# A minibinder against an Onygenales thioesterase domain

The target was a thioesterase domain-containing protein from Onygenales, and the starting design was a 77-residue helical minibinder. Every structure and binding outcome described here was computed, not measured.

Target sequence: MEESIMLVQSAPTGFESAPPLVLIHDGGGTTVSYFYLEPLDRAVYGIQNPRFYSGEPWKGGLSEMGRVYASLVRSVIASGPIILGGWSLGGILSLEVASVLARSSDIQVLGIVMVDSINPFRVAPQNPNIVPYQIEYGEHAKPETRELVSNCMNLAVAMASAWVPPVWKGCSDHGHVLRRQALEAELSARMPAEYGHLCSVTELDVPWREMPPTVPQTILLRCNEYVPVSTADNSHAVARVDVARNLSKLGWEDCGYDMVSAVLEIPGHHFDIFAKHHLDDLSLRVKLACRMLERVAL

Starting design: DDDDDDDDDEKLRKLLKRYKKVFKKNKKAPYGPAGQAEFIANMFEDYKGEEEGDELFIRFLKRNPEYLEAVKKIAEE

Predicted structure:
């Protein structure tokens, strides 16, 4: 558990009061990429998938991960303002963690920094144009690690495809229940049996008088390029992460709330944004996003 | 001053080499920041390989003085 949340950057002298940034692992299950970031002028924590090495699936899907990861945040931060975020899956998980923290802690989530996170609702499960992207590993990366990353990626895709978002203030109880029931039925028909229980509405039944939290504001850092994929067999071939690239908010336009407050473009494609030649630009935009969220929150 | 920066990086590479020898000989990780640093060093090496993993760990130490001091104590004592 303690190895699952770790300090990525210490707050520099003079920045001890800046809200910390908590970055949640991507679909591959690790936080390794976040250690490349330039100084962000705040404490930065990383949450790694605690089941990375065991390969054990999350029976409760992203909702279960959100509850566990909220617990990890509370283990290092007792109260006060924080910023959540992450690359790809990490941005999605930030919504789950924020929902739990708002209901169960003295931690105030100022907002979310999504690093190129697509709304999974925009990814049709049987889209024939989606092709896998071949992950590029370091020349000397261990074969076991490659297998663990691939397993985490496969589980992440399955969990994201089954994901039913948290309830947020302003959603009618009736409309929300019907939308969740429709999503549950669709996802149950398409998901392996071990994930069918993720679509249960029992976790959606919030007492009428206990209002859902307000959706956190999100700063979306979006890539300006498509992942290069072979078009030899299909001229419409596209990586999963790019199916909503034509939408400025990557599909978050459809979440029923205007939660994406700003979009900042970052150079590169989804899988090379942490490349050496992009790190300065990425780090600056993450820092800017954090500053924007601080100013809005007052 | 570029020469001073190169000298500091080389000192850190030597420190890391000693630190890795210590934790590879010991079957049980130290408690606290030194133990967490060992986990991180292993994670970087497993994911990026030895050369790039070591450079990433040096970046981590430069940004986390508490961990750097803990690593120094293990490697130099």
């Amino acid at each position: 558990m303690e190895e699952s949340i770790m300090l990525v950057q210490s707050a520099p002298t003079g920045f001890e009061s800046a809200p910390p940034l908590v970055l949640i692992h991507d679909g591959g299950g690790t936080t390794v990429s976040y250690f490349y970031l330039e100084p962000l002028d705040r404490a930065v924590y990383g949450i790694q998938n605690p089941r990375f090495y065991s390969g054990e699936p999350w029976k409760g899907g992203l909702s279960e991960m959100g509850r566990v990861y909220a617990s990890l945040v509370r283990s290092v931060i007792a109260s006060g303002p924080i910023i959540l975020g992450g690359w790809s899956l990490g941005g999605i998980l930030s919504l789950e963690v924020a929902s739990v923290l708002a209901r169960s802690s003295d931690i105030q989530v100022l907002g979310i920094v999504m690093v190129d996170s697509i709304n999974p609702f925009r990814v049709a499960p049987q889209n024939p144009n989606i092709v896998p992207y071949q992950i590029e590993y370091g020349e000397h990366a261990k074969p076991e690690t490659r297998e663990l990353v691939s397993n985490c990626m496969n589980l992440a895709v399955a969990m994201a495809s089954a994901w039913v978002p948290p309830v947020w203030k302003g959603c009618s109880d009736h409309g929300h229940v019907l939308r969740r029931q429709a999503l549950e039925a669709e996802l149950s028909a398409r998901m392996p049996a071990e994930y069918g229980h993720l679509c249960s509405v029992t976790e959606l039944d919030v007492p009428w008088r206990e209002m859902p939290p307000t959706v956190p504001q999100t700063i979306l850092l979006r890539c300006n390029e498509y992942v290069p994929v072979s078009t030899a067999d299909n001229s419409h071939a596209v990586a999963r992460v790019d199916v909503a690239r034509n939408l400025s908010k990557l599909g978050w336009e459809d979440c029923g709330y205007d939660m994406v407050s700003a979009v900042l473009e970052i150079p590169g494609h989804h899988f090379d944004i942490f490349a050496k030649h992009h790190l300065d630009d990425l780090s600056l935009r993450v820092k800017l996003a954090c500053r924007m969220l601080e100013r809005v929150a007052l | 001053d570029d020469d001073d920066d190169d000298d500091d990086d080389e000192k850190l590479r030597k420190l890391l080499k000693r630190y890795k020898k210590v934790f590879k000989k010991n079957k049980k990780a130290p408690y606290g920041p030194a133990g967490q640093a060992e986990f991180i060093a292993n994670m970087f090496e497993d994911y990026k390989g030895e050369e790039e993993g070591d450079e990433l760990f040096i970046r981590f130490l430069k940004r986390n003085p508490e961990y750097l001091e803990a690593v120094k104590k293990i490697a130099e004592e």

In the starting model, binder helix 2 laid Met43 and Phe44 against target Val32 and Phe35, and Phe39 and Ile40 against target Met6. Further along that helix, Asp46 paired with target Lys142, while Tyr47 and Lys48 flanked target Val32. Helix 3 covered target Phe35 and Tyr36 with Leu56 and Phe60, and its Arg59 and Arg63 formed salt bridges with target Glu38. Each round altered the incumbent, the best design up to that point.

## Around target Phe35 and Tyr36

Round 1 changed binder Leu56 to Phe and Arg59 to Gln, and predicted binding was much lower. The new ring kept leucine's contact with target Tyr36 but not with Phe35. Glutamine, shorter and neutral, retained neither arginine's salt bridge to target Glu38 nor its hydrogen bond to the Tyr36 backbone. Binder Arg63 also lost its salt bridge, suggesting that the disturbance spread along helix 3.

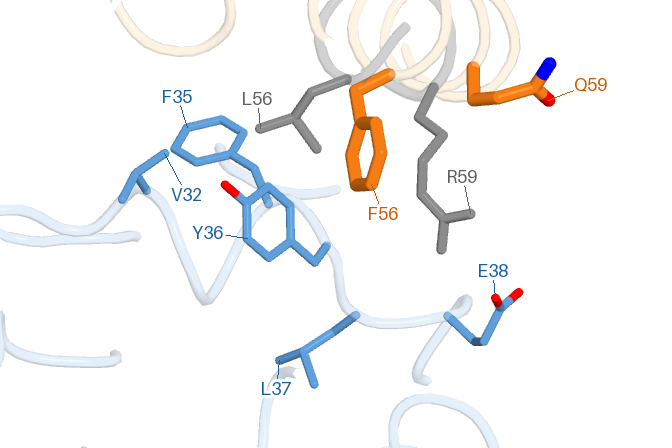
Binder Leu56 to Phe and Arg59 to Gln beside target Phe35, Tyr36 and Glu38, with old side chains gray, new ones orange and target residues blue. Throughout, dashed lines are the polar contacts of just the one model drawn; the discussion ignores those that don't recur across predictions.

Round 2 substituted binder Phe44 to Leu and Glu52 to Leu. In silico, affinity declined relative to the incumbent. Leu44 still rested on target Val32 and Phe35, but Leu52 could not reproduce glutamate's hydrogen bond to target Tyr36. That bond was the visible loss, though the smaller side chain at 44 may also have contributed.

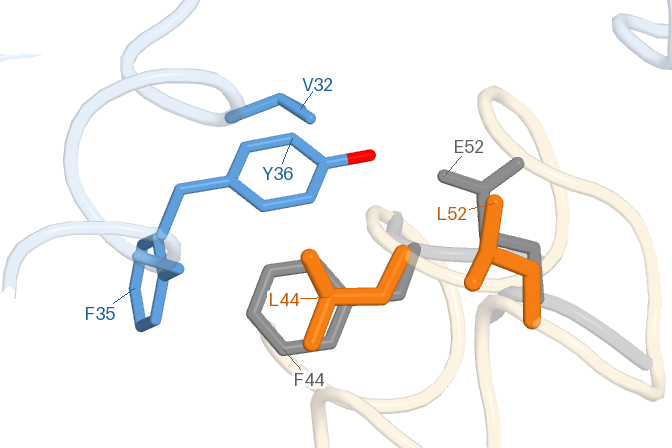
Binder Phe44 to Leu and Glu52 to Leu, with target Val32, Phe35 and Tyr36.

Round 3 combined binder Phe44 to Glu with Asp46 to Gly, and modelled target engagement was greatly reduced. No reliable pose emerged, so new contacts could not be assigned. Plausibly, a carboxylate was ill suited to the nonpolar surface of target Val32 and Phe35, while glycine gave up the salt bridge to target Lys142 and loosened the helix.

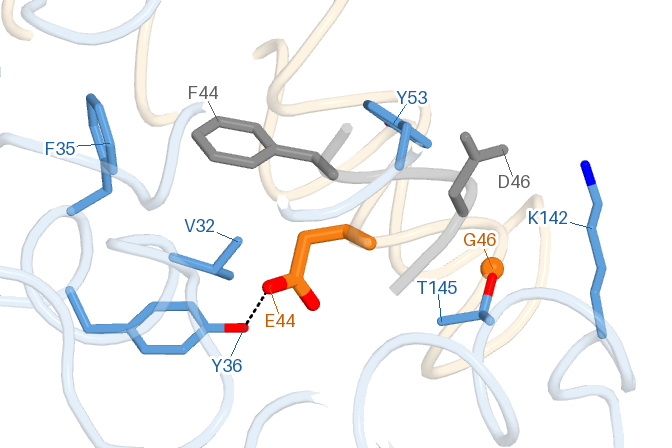
Binder Phe44 to Glu and Asp46 to Gly, with target Val32, Phe35, Lys142 and Thr145.

In round 4, with binder Phe44 changed to Val and Asp46 to Glu, the design was predicted to bind about as strongly as the incumbent. Val44 no longer held target Val32 or Phe35. Glu46 kept the backbone hydrogen bond to target Lys142 and gained a bond to Tyr53, but lost the salt bridge and the bond to Thr145. The ring at 44 was apparently dispensable in this pairing. The starting design remained the incumbent.

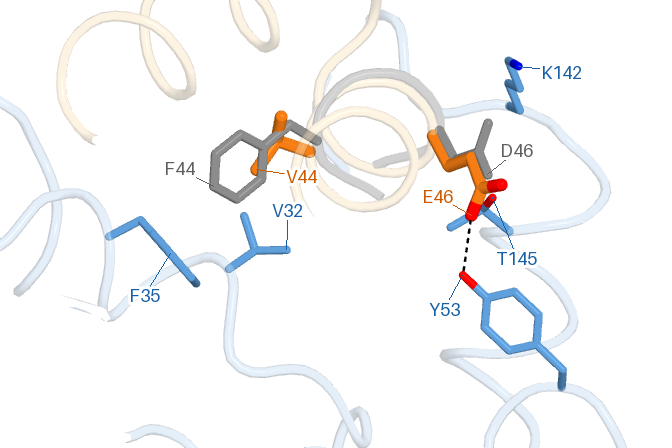
Binder Phe44 to Val and Asp46 to Glu, with target Val32, Phe35, Tyr53 and Lys142.

Round 5 took binder Lys48 and Arg63 both to Gly, after which computed binding fell sharply. Lysine's packing against target Val32 and Tyr36 vanished, as did arginine's contacts with target Leu37, Glu38 and Pro39. Binder Phe44 and Leu56 each lost part of their packing too. Glycine offers no side chain and favors helices poorly, so both the interface and its scaffold may have suffered.

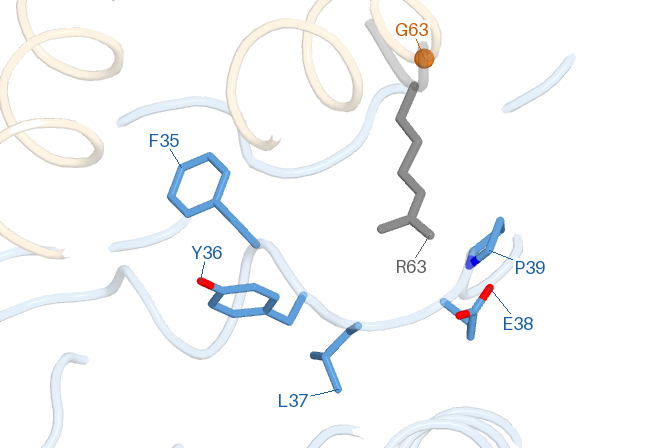
Binder Arg63 to Gly, with target Leu37, Glu38 and Pro39.

The round 6 variant, binder Phe44 to His with Glu52 to Arg, was predicted to bind far worse. The model could not place it with confidence. Histidine brought a polar ring to a position that had faced target Val32 and Phe35, and arginine reversed the charge of the residue that had bonded to target Tyr36. Either could have been responsible.

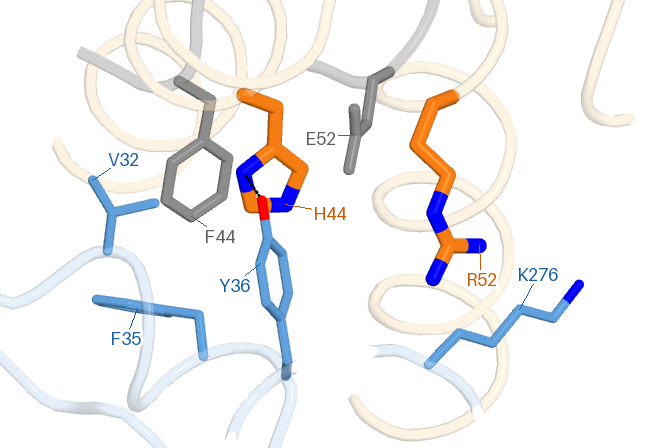
Binder Phe44 to His and Glu52 to Arg, with target Val32, Phe35, Tyr36 and Lys276.

## Around target Val32 and the N-terminal strand

For binder Tyr47 to Lys and Phe60 to Tyr, in round 7, predicted binding was higher. Lysine preserved tyrosine's packing on target Val32, Thr145 and Val149, and turned a simple contact with Thr30 into a hydrogen bond. Tyr60 stayed on target Phe35, added Val8 and bonded to the Leu7 backbone. Both substitutions thus added a polar anchor while keeping nonpolar contact, a likely source of the gain, though their shares were not separable. This variant became the incumbent.

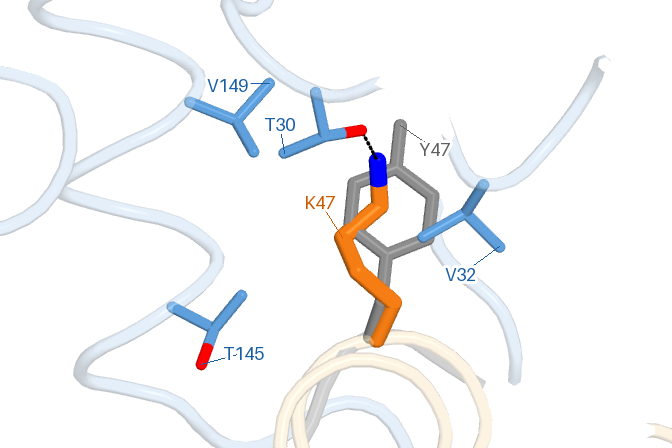
Binder Tyr47 to Lys, with target Thr30, Val32, Thr145 and Val149.

Round 8 introduced binder Met43 to Phe and Arg63 to His. Computed affinity dropped far below the incumbent's. Phe43 reached target Met6 as well as Val32, but binder Gln36 lost its hold on target Ile5 and Met6, perhaps displaced by the rigid ring. His63 touched target Pro39 without arginine's bond to the Leu37 backbone or its salt bridge to Glu38.

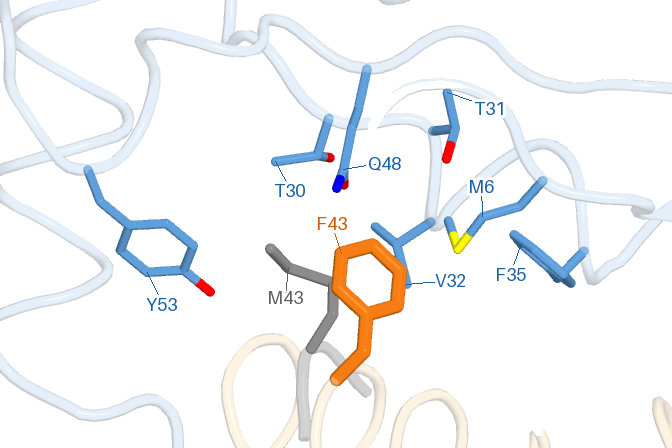
Binder Met43 to Phe, with target Met6, Val32, Phe35 and Tyr53.

Round 9 changed binder Lys48 to Leu and Arg59 to Lys, and modelled engagement improved over the incumbent. Leu48 kept target Val32 but released Tyr36. Lys59 only grazed target Glu38, giving up arginine's salt bridge and its contacts with Tyr36. These losses did not explain the gain, although leucine is a natural partner for valine and a good helix former. Both substitutions were carried forward.

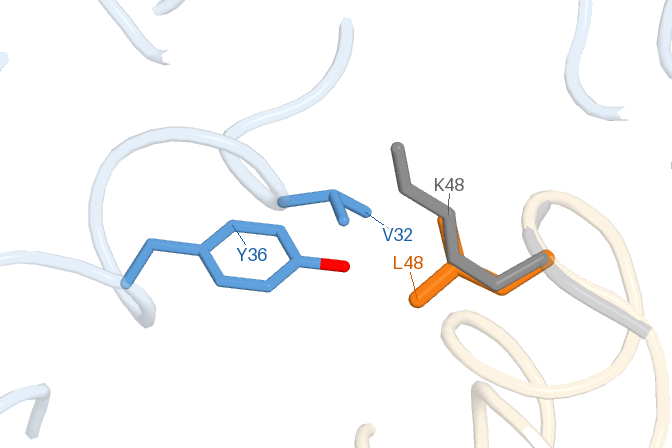
Binder Lys48 to Leu, with target Val32 and Tyr36.

## Helix 3 and the target's Leu37 loop

In round 10, with binder Val22 changed to Ala and Arg63 to Asn, the design was expected to bind less strongly. Position 22, in helix 1, had no lasting target contact in either form. Asn63 merely brushed target Ser10 and lacked the bond to the Leu37 backbone. Asparagine's shorter reach was the likelier cause, though an effect of alanine on the binder's fold was not excluded.

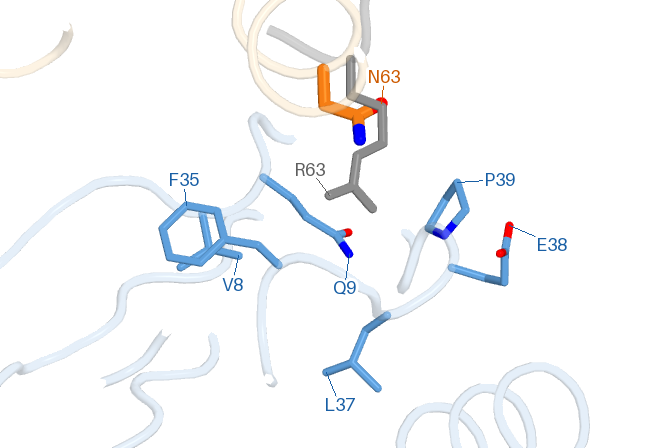
Binder Arg63 to Asn, with target Gln9, Leu37, Glu38 and Pro39.

After round 11, binder Leu56 to Lys with Arg63 to Ile, predicted binding was greatly reduced. The binder adopted a different pose. Lys56 bonded to the backbone of target Phe35 instead of packing on Phe35 and Tyr36, and Ile63 lay against target Leu7 and Gln9 instead of bonding to Leu37. The original contacts may have helped to hold helix 3 in register.

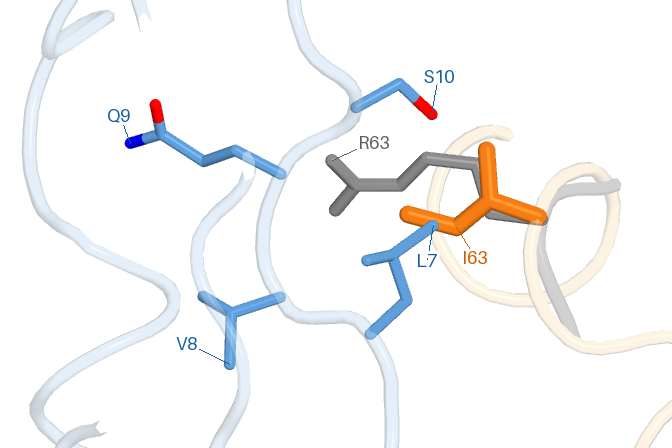
Binder Arg63 to Ile, with the old binder laid onto the new pose and target Leu7, Val8, Gln9 and Ser10 drawn.

## Helix 2 and its neighboring loops

The round 12 variant, binder Lys47 to Tyr with Leu48 to Phe, bound worse in the prediction. Tyr47 regained target Thr145 but lost the hydrogen bond to Thr30, while Phe48 added target Tyr36. Meanwhile binder Phe44 left target Val32, and binder Asp46 lost its bonds to target Tyr53 and Thr145. Adjacent rings may have crowded this end of the helix.

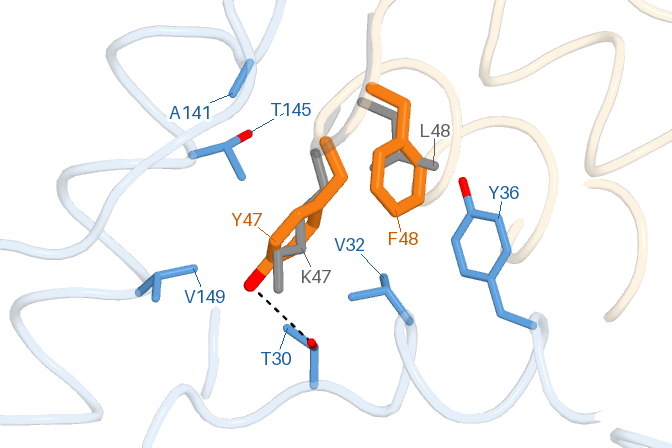
Binder Lys47 to Tyr and Leu48 to Phe, with target Thr30, Val32, Tyr36 and Thr145.

For binder Gln36 to Trp and Glu45 to Asp, in round 13, computed binding was lower. Tryptophan still lay on target Met6 but lacked glutamine's hydrogen bond to the Ile5 backbone. Position 45 only skimmed target Lys142 with either acid. The missing bond was a reasonable explanation, although aspartate also favors helices less than glutamate does.

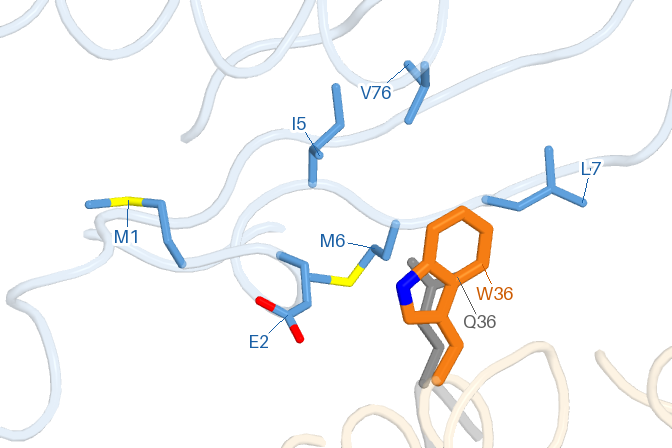
Binder Gln36 to Trp, with target Ile5, Met6 and Leu7.

Round 14 substituted binder Tyr31 to Gln and Gly49 to Tyr, and modelled affinity declined steeply. No trustworthy pose was obtained. Both were loop residues with marginal contacts, Tyr31 to target Met1 and Gly49 to target His140 and Ala141, so the contacts explained little. The turn after helix 2 may have needed glycine's flexibility, or Tyr31 may have supported the fold.

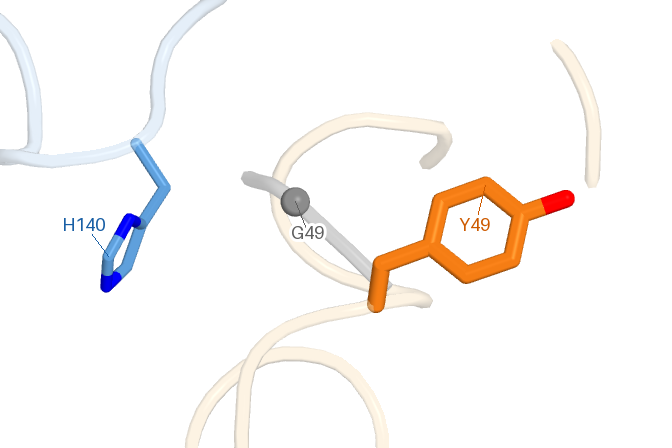
Binder Gly49 to Tyr, with target His140.

## What the predictions favor

The best design came from round 9 and carried Tyr47 to Lys, Lys48 to Leu, Arg59 to Lys and Phe60 to Tyr. It was predicted to bind better than the start, with a confidently modelled interface.

Final design: DDDDDDDDDEKLRKLLKRYKKVFKKNKKAPYGPAGQAEFIANMFEDKLGEEEGDELFIKYLKRNPEYLEAVKKIAEE

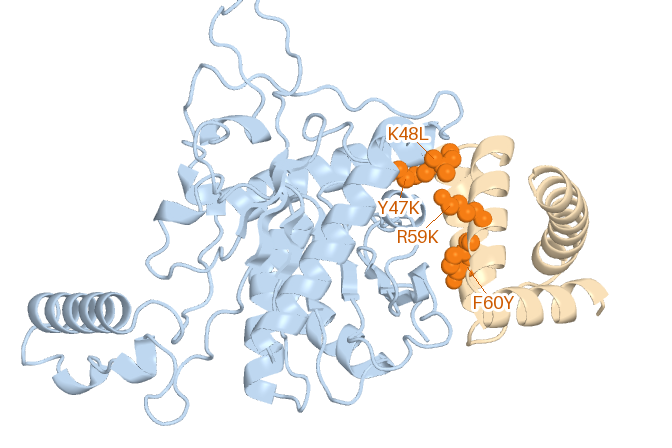
The final complex, with the target pale blue, the binder pale orange and the side chains that differ from the start as orange spheres.

The predictions favored a nonpolar center, with binder Phe39, Ile40, Met43, Phe44, Leu48 and Leu56 covering target Met6, Val32, Phe35 and Tyr36. Around it they favored side chains able to reach a hydrogen-bond partner: binder Gln36, Tyr60 and Arg63 to the backbone of target Ile5, Leu7 and Leu37, respectively, and binder Lys47 to target Thr30. An acid at binder position 46 suited the region of target Tyr53 and Lys142. Salt bridges to target Glu38 appeared optional, since the best design had none.

Because substitutions came in pairs, the cautions remain inferences. The predictions disfavored polar residues at binder position 44, glycine in the contacting helices, and new aromatic bulk at 36, 43, 48, 49 or 56. Every variant that replaced binder Glu52, Leu56 or Arg63 was predicted to bind less well.